Antibody Fv design against receptor-like protein kinase 2

The target is receptor-like protein kinase 2 from the 50 kb inversion clade, possibly a single domain of it.

Target sequence (residues written without a prefix): MAAGNVYSFGVILLELLTGKPAVTDGMELVKWVLSNPTNQDYILDFNVSRTSEAIRNHMLAILNIALVCVSTSPEARPTMKSVLEMLLNTR

Starting Fv (heavy chain H: and light chain L:, each numbered sequentially): VH: QVQLQQSGPELVRPGVSVKISCKGSGYTFTDDYMHWVKQSHAESLEWIGVIYPGNGNTNYNQKFKDKATMTVDISSSTAYLELARLTSEDSAIYYCARAGGILGDLHYWGQGTLVTVSS VL: DIVMTQTPKFLLVSAGDKVTITCKASQSVLGILTWYQQKPGQSPKLLIYYASLQFTGVPDRFTGSGYGTDFTFTISTVQAEDLAVYFCQQYSGGRATFGGGTKVEIK

Co-folded model of the target and the binder:
């Protein structure tokens, strides 16, 4: 499966989790995520992240999968099969 | 191909500072995080911190916050680790390592820089 | 900081044996756990990331599993060239910690 499909899926997940629109093929959103190494805990949409700890942890797990999908190195991106397996395991 | 070339070994007296360099090649230097790791002995790896070369933002292990300073020079594709007020406890091998993304999986490591602090 | 407790500290095995190394996190790190191999005189080398994804070029005998706090690294049939120290690493909140390492020797 093409690495570009995984990247695009990752950008969609980032849009949903951050509440921020992807622009320029998602590059602006990915750059925003990378702008501060401490941002990983606070990337989630503020209103969504303030729900129960269980829901917040689930959304953080999905965020981490999105971050693997948008790796700058195509060889570090998983296959879509692996992505689906990772998503199922976050239950 | 990605390469991280570190500066050579340092033998220094206690109380001085040392600045280690790590030159990246084979990739766009500003695209990925650079990490620094201390190895005091064969079974001891300690994370010092991370710097994003795109804007210079850092996050430090609290243990090293008053010991280490990470900087970058984008024009030379070089990351630096400065260690202040050295003691014998700072004697170690120091690695730079480039992550493949923002999740801290360290794909490429420099060869290490041995710092020896002697009296 | 999240503490990574890695066991065992030392393994002496025969070629062809199965090696199992575990890491336990003091709190959930979700799936963000990486395994490194460091052969004598070399820098660490990434083997497994996101708990179970093999890095490019890593032989199939190296696998990882786990989620949350309990993680396992396995060498299915150890070879003489696998003599090394193995480390786990977590990364959450933009901060990493390493396990204490496992030295694997082949008799």

All structures and binding outcomes here are predictions from a modeled interface, and none is measured.

With H:N59W in CDR-H2, the complex is predicted to be about as tightly bound as the starting design. The asparagine rests against T38 of the target, while the tryptophan leans on neighboring P37. The larger side chain seems to trade one contact for another, and the mutation is not kept.

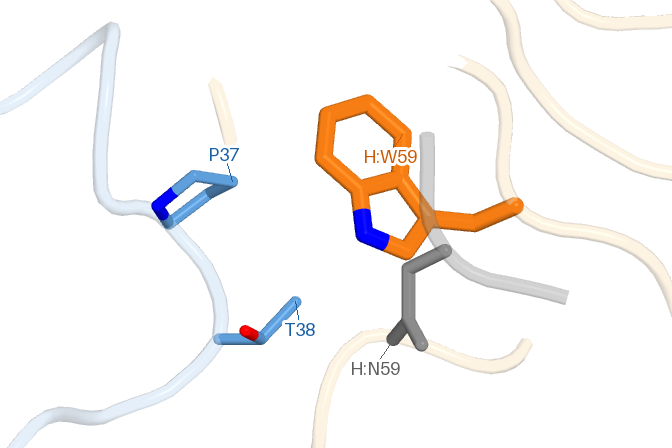
H:N59W beside P37 and T38, with the old side chain in gray, the new one in orange and target residues in blue. Here and below, any dashes link polar atoms that lie close in one sampled model; the description keeps to bonds found in a majority of the models.

In silico, H:G101N in CDR-H3 should raise affinity for the target. The glycine has no lasting contact, whereas the asparagine hydrogen-bonds to S71 in a target loop. Next door, H:G100 gains a backbone-to-backbone hydrogen bond with T72. A small polar side chain plausibly suits this hydroxyl-rich loop, and the variant becomes the best design so far.

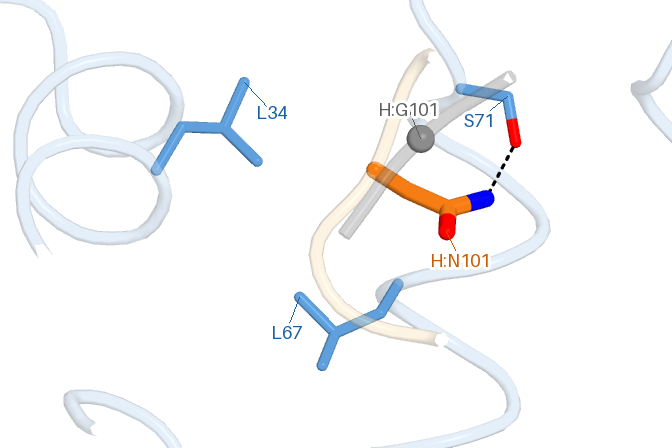
H:G101N with target residues L34, L67 and S71.

Taken on its own, L:T56R in CDR-L2 appears binding-neutral in the model. The threonine lies against E75 and hydrogen-bonds to its backbone. Arginine keeps the packing but loses that bond, and forms no salt bridge despite the opposite charges. L:T56 stays.

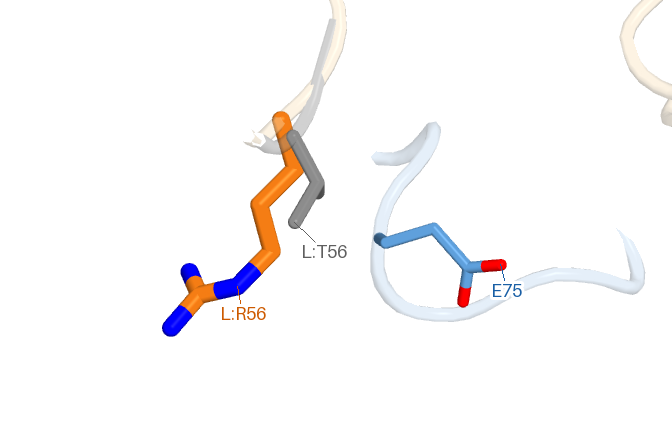
L:T56R next to target residue E75.

As modeled, the pair H:Y33W and L:F55V makes little difference to binding. In CDR-H1, tryptophan retains the tyrosine's hydrogen bond to the L34 backbone and its packing on L34 and P37, and also reaches S35. In CDR-L2, valine gives up the phenylalanine's contacts with E75 and A76, while H:H107 comes to rest on A76. Gains and losses may cancel, or both mutations may matter little. Neither is kept.

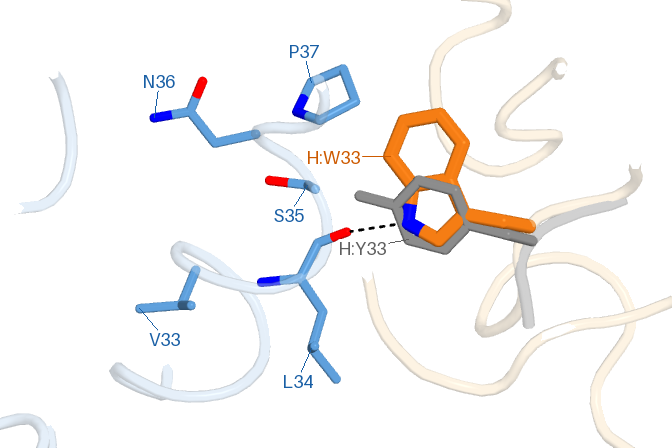
H:Y33W with the target stretch from V33 to P37.

Engineered together into the best design so far, L:G93R and L:G94A are predicted to tighten binding. Both sit in CDR-L3, and their contacts hardly explain the result. The arginine only grazes D41, as the glycine did, and the alanine brushes T38 and D41 as well as P37. Elsewhere, framework residue L:Y67 gains packing on R91. Replacing glycines may stiffen the loop, and a positive charge may suit the acidic D41, but neither mutation can be credited alone. Both are carried forward.

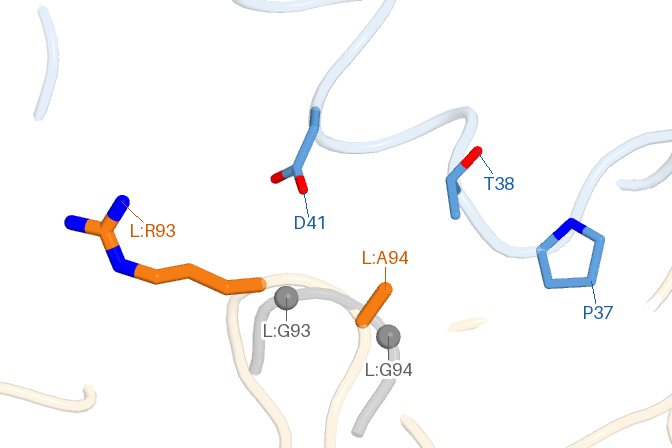
L:G93R and L:G94A near target residues P37, T38 and D41.

With H:N101L and L:I32T, the modeled complex seems more loosely bound. Leucine lies against S71 but cannot hydrogen-bond to it as the asparagine does. In CDR-L1, the smaller, more polar threonine still touches N64, like the isoleucine before it. H:G100 loses its hydrogen bonds to T72, H:I102 leaves P37, and L:R93 comes close to the like-charged R56. A nonpolar group facing a serine may be part of the cost, but the two mutations cannot be separated. Both are dropped.

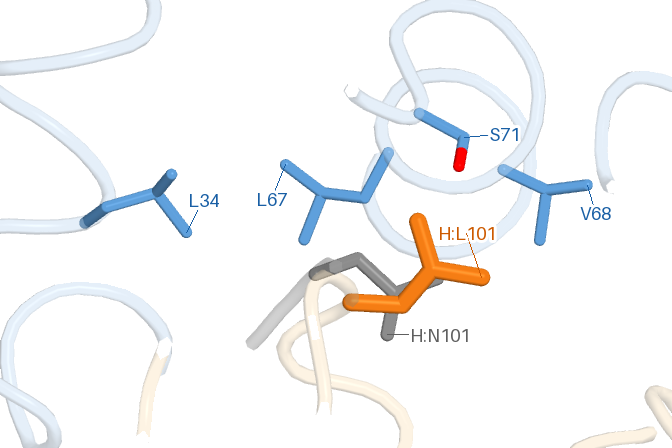
H:N101L with target residues L34, L67, V68 and S71.

In silico, H:N101S should leave affinity about where it is. The shorter serine loses the hydrogen bond to S71 and only skims L67, V68 and S71. H:G100 again lets go of T72, and H:I102 of P37, so those losses alone probably do not explain the previous variant. This time the H:G100 backbone bonds to S71, which may compensate, and L:Y49 gains contact with V68. H:N101 stays.

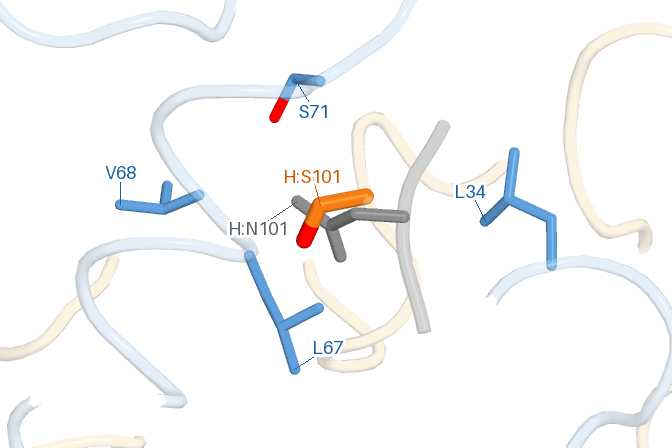
H:N101S with target residues L34, L67, V68 and S71.

Taken on its own, the framework mutation L:Y49F appears to be neutral for predicted binding. Removing the hydroxyl removes a hydrogen bond to the A76 backbone, but the ring stays on A76 and also meets V68. L:Y67 loses its contact with R91. The hydroxyl looks dispensable as long as the ring remains, though the tyrosine is retained.

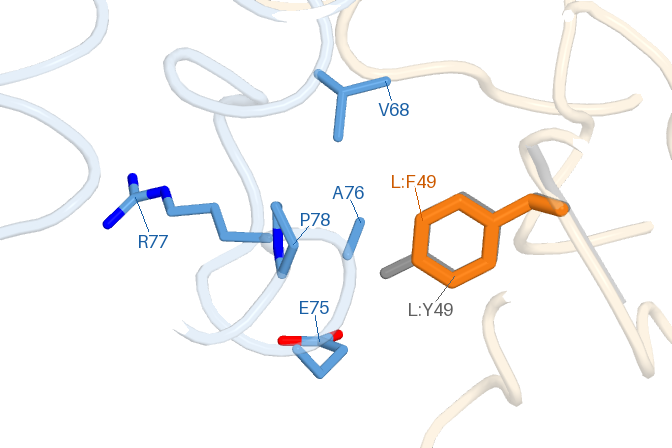
L:Y49F with target residues V68 and E75 to P78.

By the model's account, L:L30G in CDR-L1 is a non-event for binding. The leucine sits on L60 and A61 of a target helix, and glycine keeps no stable contact there. Meanwhile, H:N101 gains packing on S71. That a whole hydrophobic side chain can go at no clear cost suggests this patch contributes little. The mutation is not adopted.

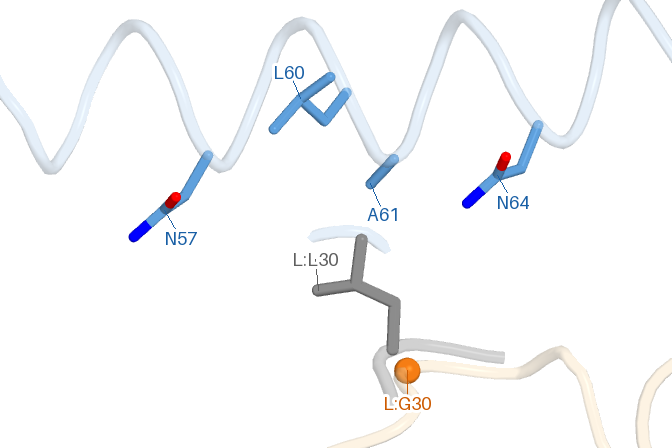
L:L30G facing target residues N57, L60, A61 and N64.

Introduced into the best design so far, H:Y52M and H:N57T are expected to loosen binding. In CDR-H2, the tyrosine ring covers L34 and S35, which the flexible methionine scarcely reaches. The asparagine hydrogen-bonds to the S35 backbone, while the shorter threonine makes no lasting contact. Both mutations thin the hold on the same stretch of helix, so either or both could be responsible. Neither is kept.

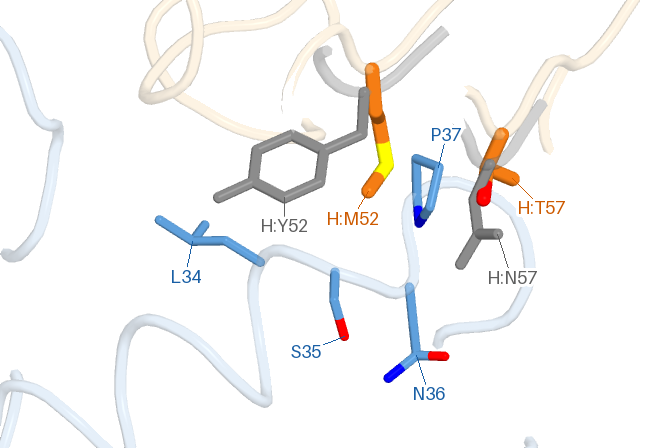
H:Y52M and H:N57T beside target residues L34 to P37.

With H:N55A, also in CDR-H2, the complex is predicted to be more loosely bound. This asparagine also hydrogen-bonds to the S35 backbone, and alanine, with no polar group to offer, loses touch with the target. H:V50 comes off P37 too. As a single mutation, it is more direct evidence that the polar hold on S35 matters. H:N55 stays.

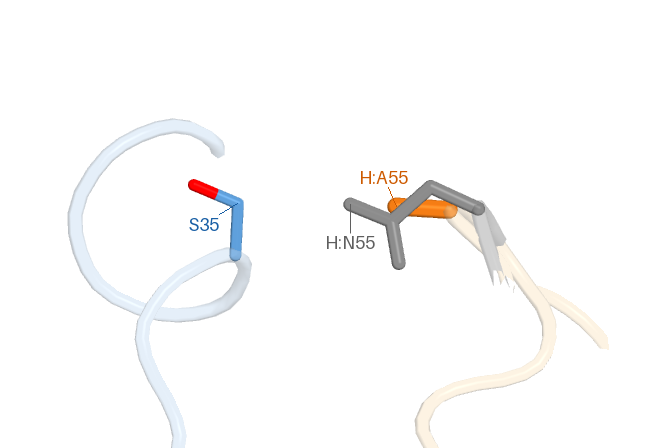
H:N55A next to target residue S35.

In silico, combining H:D32E with L:L30I should lower affinity. In CDR-H1, glutamate preserves the aspartate's hydrogen bond to T72, while the light-chain isoleucine shifts from the leucine's L60 and A61 to A61 and N64. H:G100 loses its bonds to T72, and H:I102 trades P37 for L34. Since L:L30 tolerates even glycine, the longer acid crowding the T72 loop is a reasonable suspect, although the branched isoleucine is not ruled out. Both are dropped.

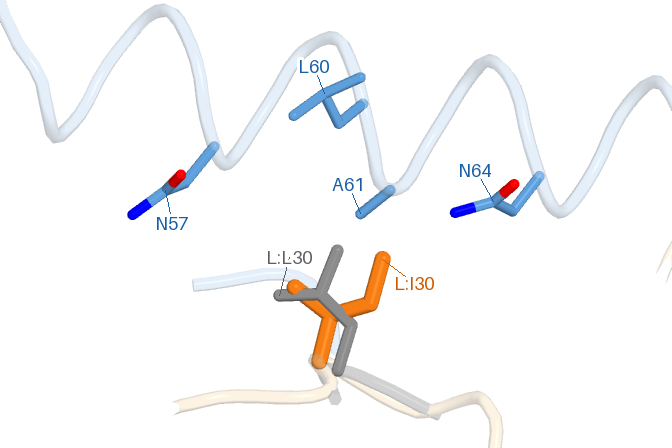
L:L30I facing target residues N57, L60, A61 and N64.

Taken on its own, L:T56N appears to leave predicted binding about the same. Like arginine earlier, asparagine stays against E75 without the threonine's hydrogen bond to its backbone. The two variants together suggest that this bond is worth little. The threonine remains.

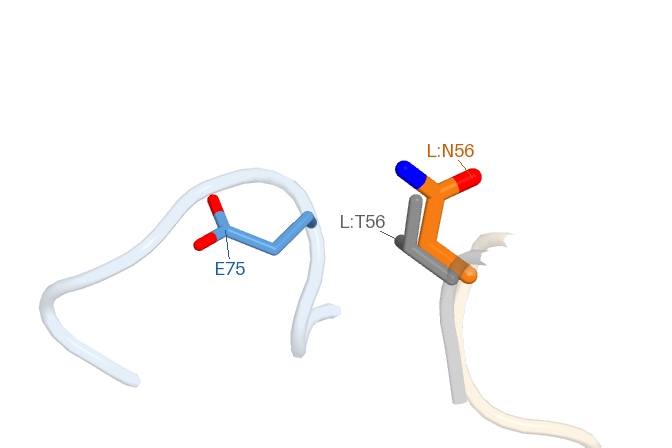
L:T56N next to target residue E75.

As modeled, H:D32Q together with L:Y49Q is a loss for binding. The heavy-chain glutamine keeps the hydrogen bond to T72 and adds packing there, but the light-chain glutamine loses the tyrosine's bond to A76 and hardly touches that residue. Nearby, L:L53 leaves M86, L:F55 leaves A76, and L:T56 loses its bond to E75.

New contacts do not make up the difference, even with a salt bridge from H:R98 to E75 and a bond from the H:D31 backbone to T72. The L:Y49 ring may support the surrounding CDR-L2 contacts, but H:D32 is again lengthened, so the cause remains open. Neither mutation is kept.

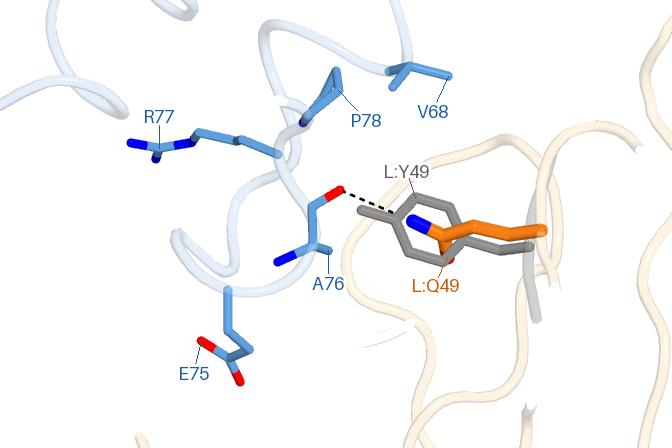
L:Y49Q with target residues V68 and E75 to P78.

Built into the best design so far, H:G100D and H:N101F are predicted to loosen binding greatly. The aspartate bonds to S73 and touches A76, but the glycine's backbone bonds to T72 are gone. Phenylalanine spreads over L67, V68 and S71 at the expense of the hydrogen bond to S71. L:Y49 also comes off A76, and L:Y50 off V68. Added bulk, along with a negative charge not far from E75, may disturb a close polar fit. Both are dropped.

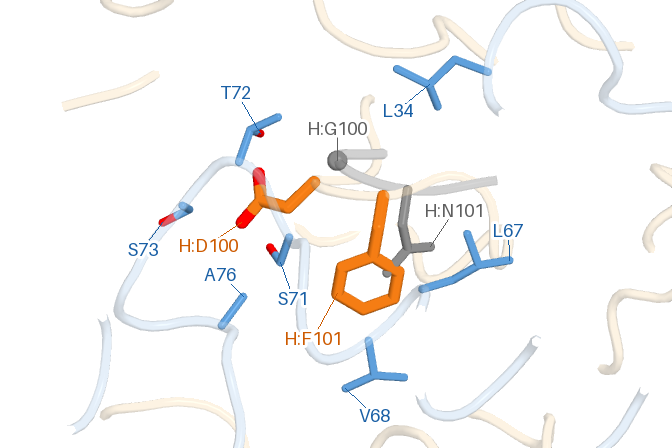
H:G100D and H:N101F with target residues L67, V68, S71, T72, S73 and A76.

With H:G100S, the modeled complex seems more tightly bound. Serine preserves the glycine's backbone bonds to T72, and also hydrogen-bonds to S73 and packs against it. H:N101 settles onto S71, L:Y49 onto V68 and L:R93 onto D41. L:Y49 and L:T56 lose their bonds to the target backbone, both of which already looked dispensable. Serine is probably small enough to reach S73 without displacing the main chain, and this variant becomes the best design so far.

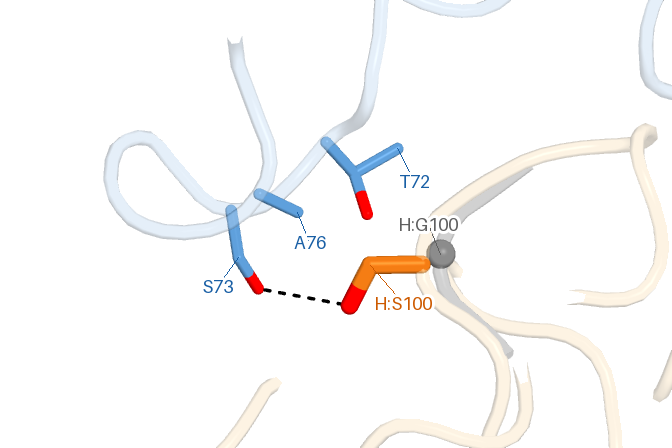
H:G100S with target residues T72, S73 and A76.

In silico, H:I102G with H:G104Y should lower affinity. The isoleucine nestles among L34, P37, N39, Q40 and L67, whereas glycine just brushes L34. The tyrosine replaces a glycine with no stable contact and only grazes P37. H:S100 loses its hydrogen bonds to T72 and S73, while new contacts form, including a bond from H:N101 to the V70 backbone. CDR-H3 seems to shift, perhaps from losing a hydrophobic anchor, from the added ring, or both. Neither mutation is kept.

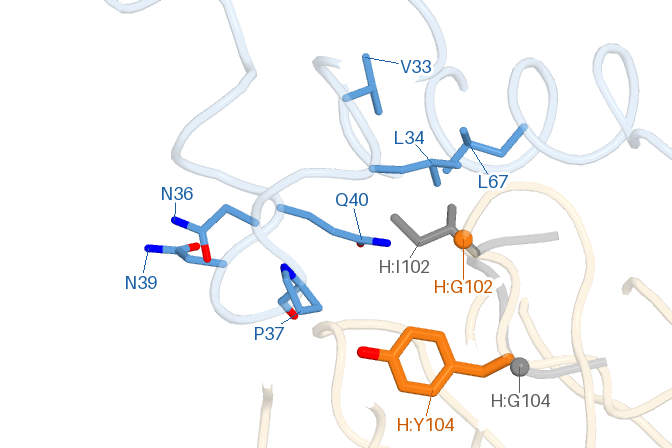
H:I102G and H:G104Y with target residues including L34, P37, N39, Q40 and L67.

The best design overall carries H:G100S, H:G101N, L:G93R and L:G94A. It is predicted to bind far better than the starting design, and its interface is modeled with confidence.

Final sequence: VH: QVQLQQSGPELVRPGVSVKISCKGSGYTFTDDYMHWVKQSHAESLEWIGVIYPGNGNTNYNQKFKDKATMTVDISSSTAYLELARLTSEDSAIYYCARASNILGDLHYWGQGTLVTVSS VL: DIVMTQTPKFLLVSAGDKVTITCKASQSVLGILTWYQQKPGQSPKLLIYYASLQFTGVPDRFTGSGYGTDFTFTISTVQAEDLAVYFCQQYSRARATFGGGTKVEIK

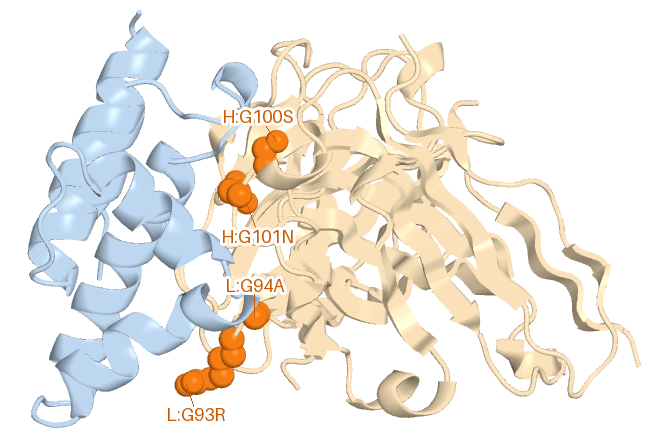
The final complex, with the target in pale blue, the binder in pale orange and the side chains that differ from the start as orange spheres.

The predictions favor small, uncharged polar CDR-H3 side chains against the target loop from S71 to S73. Serine at H:100 holds both T72 and S73, and asparagine at H:101 bonds to S71, with serine an acceptable substitute. H:D32 and H:R98 add bonds to the same loop. Beside it, the models support keeping hydrophobic H:I102 between L34 and L67, along with the untested H:L103 on L67 and V68.

Around L34 to P37, they favor aromatic rings at H:33 and H:52 and asparagines at H:55 and H:57 to reach the S35 backbone, with the clearest evidence for H:N55. In CDR-L3 they favor L:R93 and L:A94 as a pair. In the final model both bond to Q40 through their backbones, and the arginine forms a salt bridge with D41, though it remains near R56. A ring at L:49 seems worth keeping, while H:59, L:30 and L:56 tolerate change with no predicted gain.

The predictions argue against removing the H:N55 amide and, on the evidence of paired mutations only, against large nonpolar groups at H:101, an acid at H:100, a longer side chain at H:32, and moving bulk from H:102 to H:104.